# Designing a minibinder for a leucine-rich repeat protein

The target is a leucine-rich repeat-containing protein from Candidatus Electronema aureum, or possibly one domain of it.

Target sequence: MSKEEALRRIKEAAETGATELNLDFQKLTELPLELFQLTNLTCLALVHNHLTSLPPEIVQLTNLRELWLYGNPLTSPPIEIAYKGIKAIREYFAAAKEGTKE

The binder is a 91-residue miniprotein.

Starting sequence: MLKIIFELKKVLQKQSDNMVLYEIEANKEIIAFLKIRFKKNYVKAYLHVLYKGKVYEFKKRFDGITEENIDFKLAKKIAKKLFKKLEKELQ

Modelled complex:
Amino acid sequence: MSKEEALRRIKEAAETGATELNLDFQKLTELPLELFQLTNLTCLALVHNHLTSLPPEIVQLTNLRELWLYGNPLTSPPIEIAYKGIKAIREYFAAAKEGTKE
Amino acid sequence: MLKIIFELKKVLQKQSDNMVLYEIEANKEIIAFLKIRFKKNYVKAYLHVLYKGKVYEFKKRFDGITEENIDFKLAKKIAKKLFKKLEKELQ
């Protein structure tokens, strides 16, 4: 039900050019790579999945304005950053890409 | 017959400029959250529910509620109203 249903929803969103995608309660441990081709998305809901991290590819969704992550066991980005929203998440990955400033 | 008993929990932080999320702790067969989108003189409320492997979404407009006057009591009333829709659907 979980990964297969998520892929079906991603495929449908791609075909329709959807701006909103709901993947709540899909038991995802990782995001399918197909998700990052949905560049029209303005809202992505991932509430109550099993994600421990967000991949840096999430920043490819440049139109994303709302990213809902409650109920995931995130360690990267830290919860405090992730809950500030997609802008903070983008800054987190930008800082990580530059490496440590020592 | 399912009777839904729930508590709202603290939102850790605001997730966008015009939205807030409330955690909902209900009985262990229900996992849910309440999303509130603020407009000028009303809110749009969304209840998202996982129950017995099935996902439900309920929404309703509530006039007279703003970012300035909302509190846990109002949020709980909103959630209760939306949970009643779930209870009716599950009968």
């Amino acid at each position: 039900m979980s990964k297969e249903e998520a892929l079906r929803r991603i495929k449908e969103a791609a075909e329709t050019g959807a701006t909103e995608l709901n993947l709540d309660f899909q038991k995802l441990t990782e995001l399918p790579l197909e998700l990052f081709q949905l560049t029209n998305l303005t809202c992505l809901a991932l509430v109550h999945n099993h994600l421990t991290s967000l991949p840096p590819e999430i920043v490819q969704l440049t139109n994303l304005r709302e990213l809902w992550l409650y109920g995931n066991p995130l360690t990267s980005p830290p919860i405090e950053i992730a809950y500030k929203g997609i802008k903070a998440i983008r800054e987190y990955f930008a800082a990580a890409k530059e490496g440590t400033k020592e | 017959m399912l009777k839904i008993i729930f508590e709202l929990k603290k939102v850790l932080q605001k997730q966008s400029d015009n939205m807030v999320l409330y955690e909902i702790e209900a009985n262990k067969e229900i996992i849910a959250f309440l999303k509130i989108r603020f407009k000028k003189n009303y809110v749009k409320a969304y209840l998202h529910v996982l129950y017995k492997g099935k996902v439900y979404e309920f929404k309703k407009r509530f006039d007279g509620i703003t970012e300035e006057n909302i509190d846990f009591k109002l949020a709980k009333k909103i959630a209760k109203k939306l949970f009643k829709k779930l209870e009716k659907e599950l009968q």

The target's site spans strands (Glu20, Asn22, Cys43, Glu66, Leu67, Trp68), loops (including Asp24, Phe25, Val47, His48, Leu69 and Tyr70) and helices (including Arg9, Tyr83 and Lys84). Every structure here, and every gain, loss or tie, is a computational estimate rather than a measurement.

All mutations are in the binder. Each variant is made from, and compared with, the incumbent, meaning the best design so far. The first incumbent is the starting design, which has no reliable predicted position on the target.

## Leucine 12 to glutamate, asparagine 18 to aspartate, isoleucine 70 to leucine, phenylalanine 72 to leucine

Do these mutations weaken the predicted interaction?

Result: No, it is essentially unaffected, and the incumbent stays. Two loop positions gain negative charge, while a loop and a helix position exchange hydrophobic side chains. Neither design docks convincingly, so there are no contacts to compare.

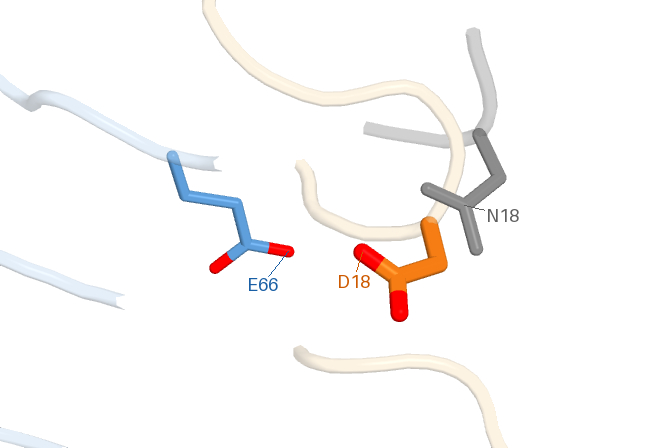
Asparagine 18 to aspartate is shown with target Glu66, with the old side chain gray, the new one orange and target residues blue. Each close-up shows one of several predicted models, with close polar atoms joined by dashes; some don't hold up in repeat predictions, and the text doesn't count them.

## Glutamine 13 to tyrosine

How does this variant compare with the incumbent in predicted affinity?

Result: It matches closely and is not kept. An aromatic ring in this loop leaves the binder's placement unresolved.

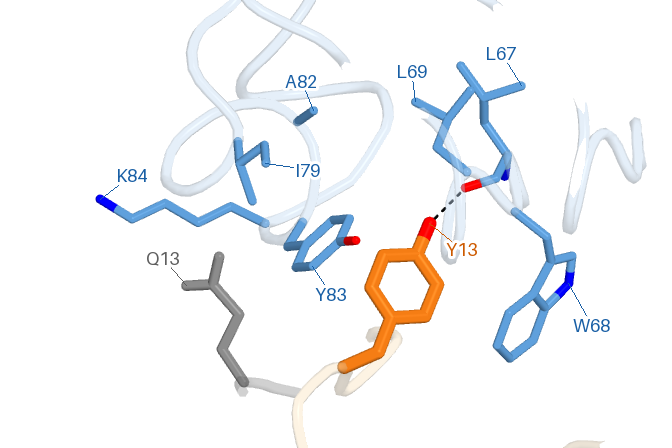
Glutamine 13 to tyrosine is shown with target Leu67, Trp68, Leu69 and Tyr83.

## Arginine 37 to lysine

Does this mutation cost any predicted binding?

Result: No, it holds level, and the incumbent stays. The third strand keeps its positive charge, and the docking remains uncertain.

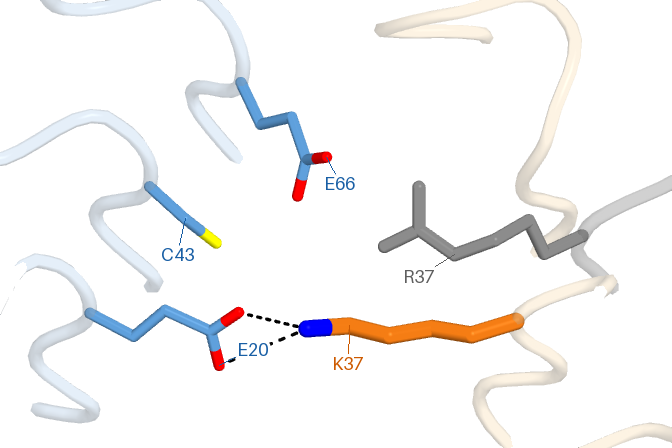
Arginine 37 to lysine is shown with target Glu20, Cys43 and Glu66.

## Phenylalanine 33 to valine

Does this mutation weaken the modelled interaction?

Result: No, it tightens, and the variant becomes the incumbent. A credible complex appears, with Val33, on the third strand, just grazing target Asp24, Val47 and His48. Since valine contributes so little contact, the likely benefit is removing a ring that kept the surfaces apart.

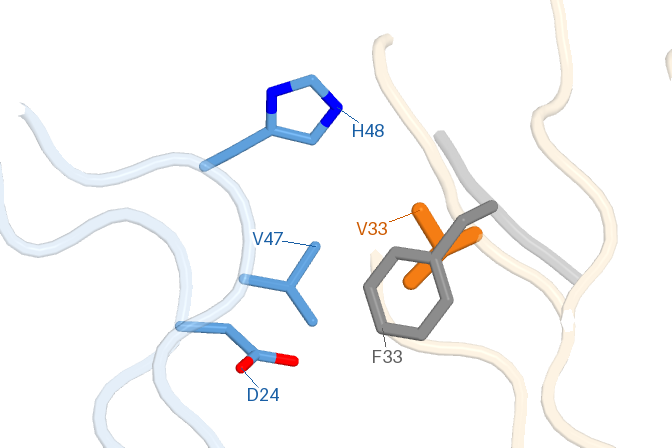
Phenylalanine 33 to valine is shown with target Asp24, Val47 and His48.

## Glutamine 13 to serine, valine 33 to phenylalanine, asparagine 41 to lysine, glutamate 57 to aspartate

How does this variant's predicted affinity compare?

Result: It falls far short and is dropped. In the incumbent, Gln13 hydrogen-bonds to the backbone of target Leu67 and Tyr70, Glu57 on the fifth strand forms a salt bridge with target Arg9, and Asn41 makes no lasting contact. The variant has no dependable placement. Restoring Phe33 is a natural suspect, though serine and aspartate may also be too short to reach their partners.

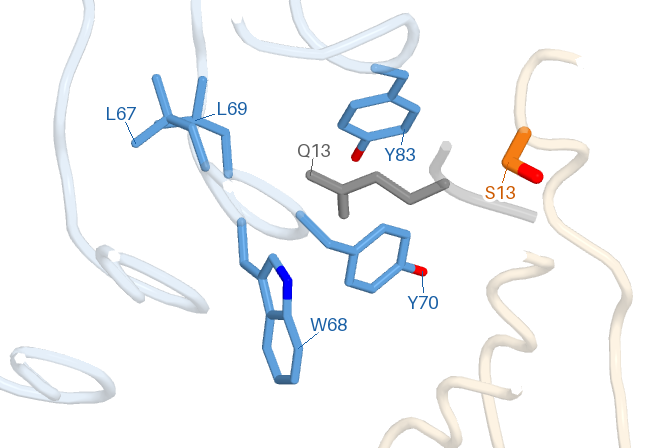
Glutamine 13 to serine is shown with target Leu67, Trp68, Tyr70 and Tyr83.

## Glutamine 15 to asparagine, glutamate 23 to asparagine, alanine 32 to tryptophan, leucine 50 to proline

Do these mutations cost any computed binding?

Result: Yes, binding is lost, and the incumbent stays. Its loop residue Gln15 hydrogen-bonds to the backbone of target Leu67, Glu23 rests on target Tyr70, Leu50 lies against target Phe25, and Ala32 brushes that same ring. The variant cannot be placed reliably. Proline, which lacks a backbone amide hydrogen, may disrupt the fourth strand.

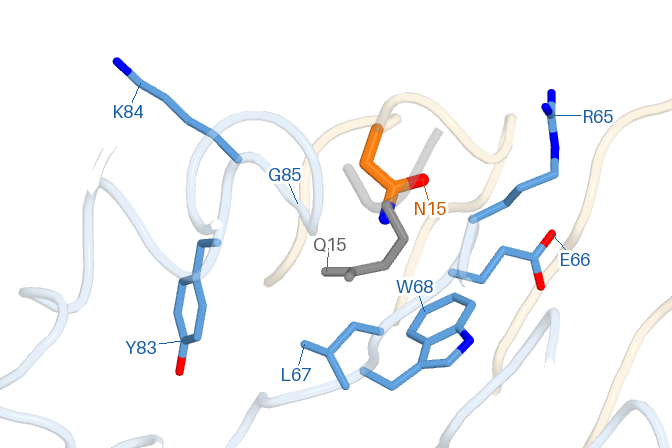
Glutamine 15 to asparagine is shown with target Glu66, Leu67 and Trp68, the variant laid onto the earlier design's pose.

## Glutamine 13 to valine, glutamine 15 to arginine, leucine 21 to isoleucine, histidine 48 to arginine

Do these mutations weaken the predicted interaction?

Result: Yes, greatly, and they are discarded. In the incumbent, both glutamines bond to the target's backbone, Leu21 sits against target Trp68, and binder His48 hydrogen-bonds to target Asp24. No trustworthy complex remains. Valine has no side-chain hydrogen-bonding group, but the blame cannot be assigned to one mutation.

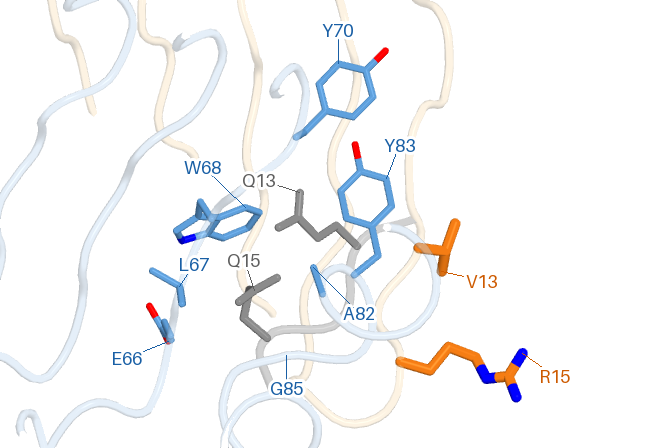
Glutamine 15 to arginine and glutamine 13 to valine are shown with target Leu67, Trp68 and Tyr83, the variant laid onto the earlier design's pose.

## Glutamine 15 to methionine, arginine 37 to isoleucine, glutamate 57 to isoleucine

How does this variant compare in expected affinity?

Result: It falls short and is not kept. Hydrophobic side chains replace Gln15 and two salt-bridging residues: Arg37, paired with target Glu66, and Glu57, paired with target Arg9. Losing those charges plausibly explains why the docking becomes uncertain.

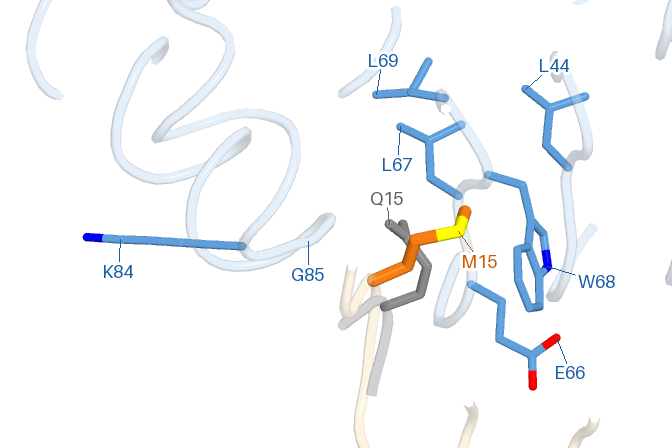
Glutamine 15 to methionine is shown with target Glu66, Leu67 and Trp68.

## Glutamine 15 to glutamate, glutamate 23 to arginine, arginine 37 to tyrosine

Is there a cost in predicted binding?

Result: Yes, a large one, so the incumbent stays. The model no longer settles on a complex. Gln15 and Arg37 both contact target Glu66 in the incumbent, so adding an acid while removing a base may create repulsion. Arg23 also reverses the charge beside target Tyr70.

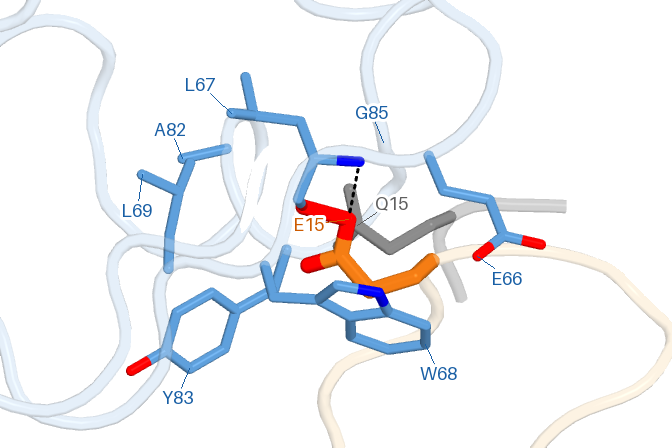
Glutamine 15 to glutamate is shown with target Glu66, Leu67 and Trp68.

## Histidine 48 to arginine

Does this mutation alone weaken the modelled interaction?

Result: Yes, and it is dropped. Binder His48, on the fourth strand, lies against target Asn22 and hydrogen-bonds to target Asp24. Arginine could in principle pair with that aspartate, yet the placement becomes unreliable, suggesting that it is too long for the space.

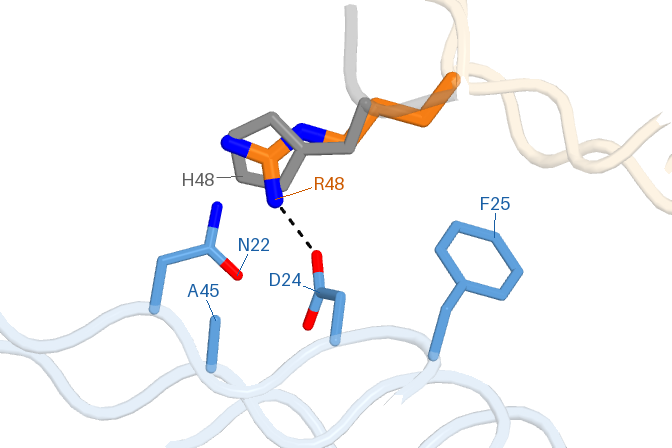
Histidine 48 to arginine is shown with target Asn22, Asp24 and Phe25.

## Lysine 14 to alanine, glutamine 15 to leucine, lysine 35 to glutamate

How does this variant's computed affinity compare?

Result: It falls far below the incumbent's, and the variant is discarded. No convincing complex is found. Lys14 bonds to target Tyr83 backbone to backbone, which alanine could also do. Likelier culprits are the loss of Gln15's polar group and the charge reversal at Lys35, which had formed a salt bridge with target Asp24.

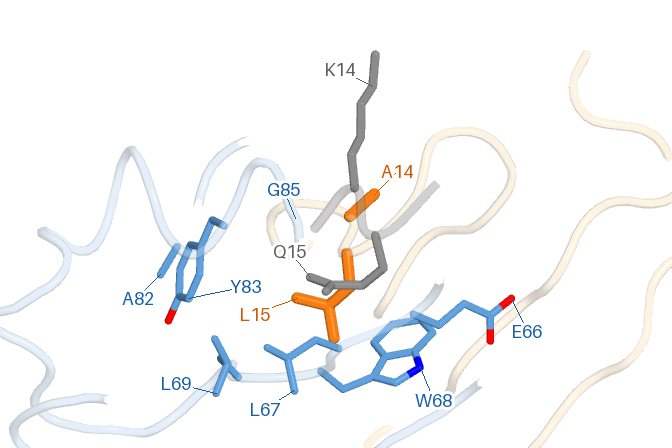
Glutamine 15 to leucine and lysine 14 to alanine are shown with target Leu67, Trp68 and Tyr83, the variant laid onto the earlier design's pose.

## Glutamate 23 to arginine, valine 33 to tyrosine, leucine 50 to phenylalanine, glutamate 57 to tyrosine

Do these mutations cost any predicted binding?

Result: Yes, a great deal, and none is kept. All four enlarge side chains facing the target, and the docking becomes doubtful. Tyr33 may obstruct the approach to target Val47, Phe50 may crowd target Phe25, and Tyr57 cannot form the salt bridge with target Arg9.

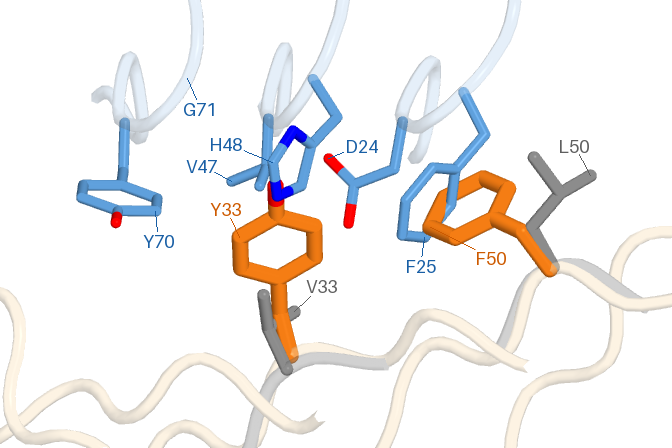
Valine 33 to tyrosine and leucine 50 to phenylalanine are shown with target Asp24, Phe25 and Val47, the variant laid onto the earlier design's pose.

## Methionine 19 to phenylalanine, leucine 21 to phenylalanine, valine 49 to alanine, glutamate 57 to glycine

Do these mutations weaken the computed interaction?

Result: Yes, and the incumbent stays. Its second-strand residues Met19 and Leu21 both lean on target Trp68, while Val49 skims target Phe25. The variant finds no clear position. Two rigid rings may fit Trp68 poorly, and glycine gives up the pairing with target Arg9.

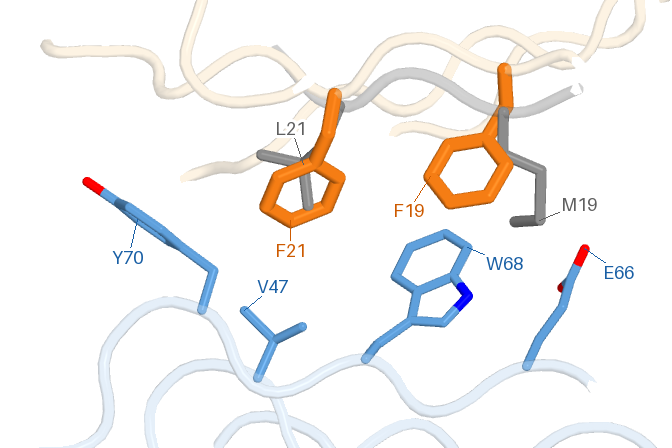
Leucine 21 to phenylalanine and methionine 19 to phenylalanine are shown with target Val47, Glu66, Trp68 and Tyr70.

## Glutamine 15 to serine, leucine 21 to glutamine, lysine 35 to arginine, glutamate 57 to lysine

How does this variant compare in predicted affinity?

Result: It falls short and is dropped. Its placement is uncertain. Although position 35 stays positive, Lys57 may repel target Arg9, while positions 15 and 21 offer target Trp68 a shorter and a more polar neighbor, respectively.

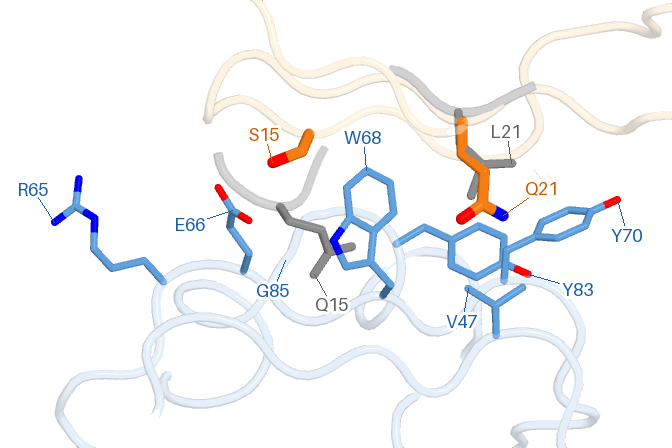
Glutamine 15 to serine and leucine 21 to glutamine are shown with target Glu66, Trp68 and Tyr70, the variant laid onto the earlier design's pose.

## Glutamine 15 to asparagine, valine 20 to isoleucine, lysine 35 to glutamate

Is any expected binding lost?

Result: Yes, and the incumbent stays. The complex is again poorly defined. Asn15 shortens a contacting side chain, and Val20 had only grazed target Trp68. Glu35 is the more suspect change, since it puts an acid where lysine paired with target Asp24.

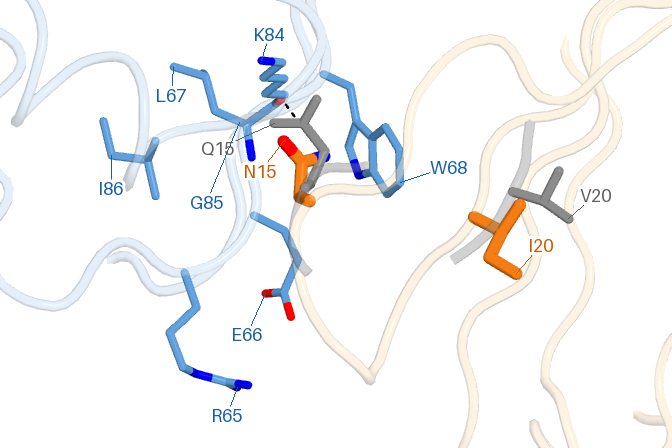
Glutamine 15 to asparagine and valine 20 to isoleucine are shown with target Glu66, Leu67 and Trp68.

## Methionine 19 to valine, isoleucine 31 to methionine, histidine 48 to threonine

Do these mutations weaken the predicted interaction?

Result: No, it tightens greatly, making this the new incumbent. Thr48 hydrogen-bonds to target Asn22, where histidine bonded to target Asp24, and nestles against target Asp24 and Phe25. Val19 keeps contact with target Trp68 but not Glu66, and Met31 lies on target Phe25 as isoleucine did. A compact polar residue at 48 may allow a closer fit, although the three mutations share the credit.

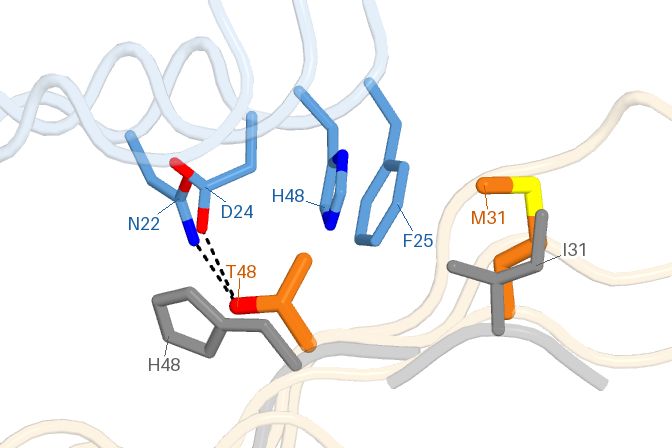
Histidine 48 to threonine and isoleucine 31 to methionine are shown with target Asn22, Asp24, Phe25 and His48.

## Glutamine 15 to glycine

How does this variant's modelled affinity compare?

Result: It matches the incumbent's closely, so glutamine stays. The hydrogen bond to the backbone of target Leu67 disappears, and glycine only brushes the target from Arg65 to Trp68. This side chain appears dispensable here, which cautions against blaming its loss for the earlier combined setbacks.

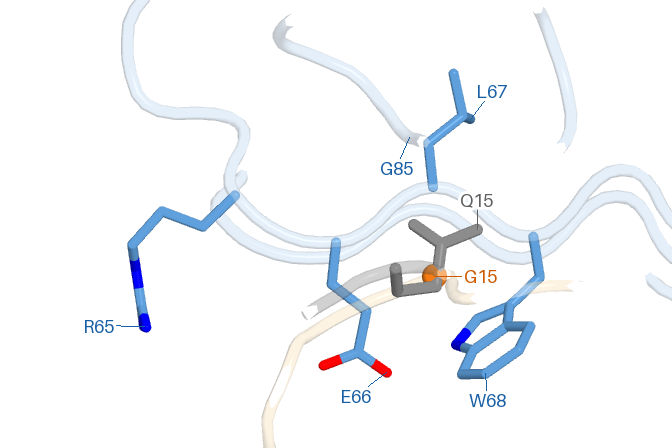
Glutamine 15 to glycine is shown with target Arg65, Glu66, Leu67 and Trp68.

## Valine 33 to lysine

Does this mutation cost any predicted binding?

Result: Yes, a large amount, and it is discarded. In this incumbent, Val33 fits against target Phe25 and Val47. Lysine keeps the Val47 contact and gains a salt bridge with target Asp24, but loses Phe25. Binder Lys35 and Thr48 lose their contacts with Asp24, and Leu21 leaves target Tyr70. The new bridge thus only replaces an old one, and lysine, like the aromatic rings, is probably too large here.

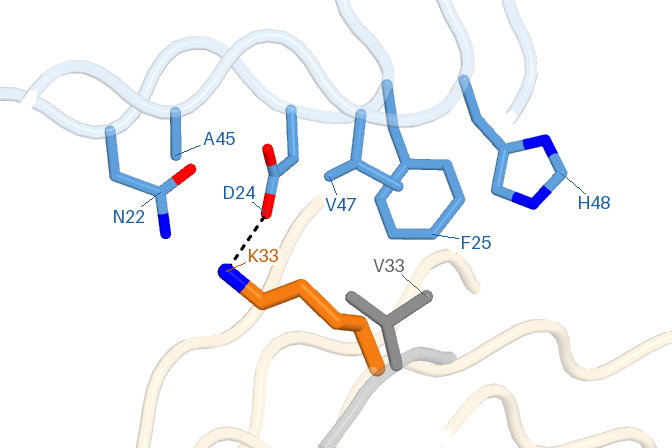
Valine 33 to lysine is shown with target Asp24, Phe25 and Val47.

## Leucine 21 to methionine, glutamate 23 to tryptophan, valine 43 to isoleucine, glutamate 67 to lysine

Do these mutations weaken the modelled interaction?

Result: No, it tightens, and the variant becomes the incumbent. On the second strand, Trp23 gives up glutamate's hydrogen bond to target His48 but spreads across target Phe25, Val47, His48 and Tyr70. Met21 keeps target Trp68 and trades Tyr70 for Val47. Binder positions 43 and 67 make no lasting target contact before or after.

Elsewhere, binder Lys9 gains a hydrogen bond to target Tyr70, Val11 meets target Trp68, and Lys14 meets target Lys84. Binder Lys35 and Thr48 lose target Asp24, and Gln15 packs less against target Leu67. Broader hydrophobic coverage probably outweighs these losses, though no mutation is tested alone.

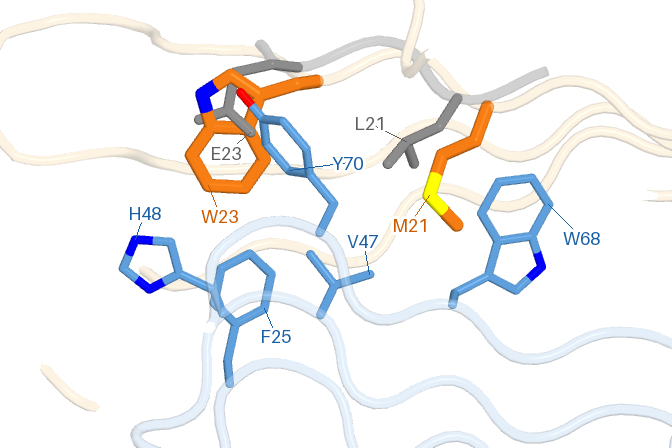
Glutamate 23 to tryptophan and leucine 21 to methionine are shown with target Phe25, Val47, His48, Trp68 and Tyr70.

## The resulting design

This last variant is the best overall, with a confidently modelled interface and far better predicted binding than the start. It carries forward Val19, Met21, Trp23, Met31, Val33, Ile43, Thr48 and Lys67.

Final sequence: MLKIIFELKKVLQKQSDNVVMYWIEANKEIMAVLKIRFKKNYIKAYLTVLYKGKVYEFKKRFDGITKENIDFKLAKKIAKKLFKKLEKELQ

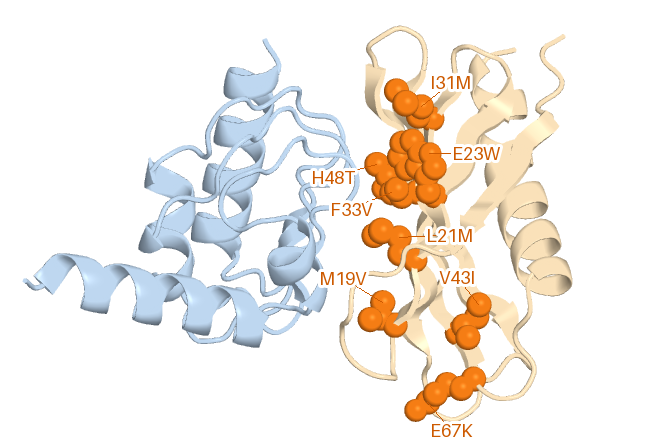
The whole final complex is shown with the target pale blue, the binder pale orange and side chains that differ from the start as orange spheres.

## What this target wants

The predictions favor hydrophobic cover for the target's Phe25, Val47, Trp68 and Tyr70, supplied by binder Val11, Val19, Met21, Trp23, Met31 and Leu50. Position 23 accommodates a large ring, whereas 33 favors small, nonpolar valine. At 48, the best design has compact threonine, hydrogen-bonded to target Asn22.

Polar contacts complete the modelled interface. Binder Gln13 bonds to the backbone of target Leu67, Leu69 and Tyr70, Lys9 to target Tyr70, and Lys14's backbone to target Tyr83. Positive residues at 35 and 37 meet target Glu20, with Arg37 also reaching Glu66, while Glu57 pairs with target Arg9. Position 15 tolerates losing its side chain.

The predictions argue most directly against phenylalanine or lysine at 33 and arginine at 48. They also disfavor replacing Gln13 or removing or reversing the charges at 35, 37 and 57, though that evidence comes only from combined mutations.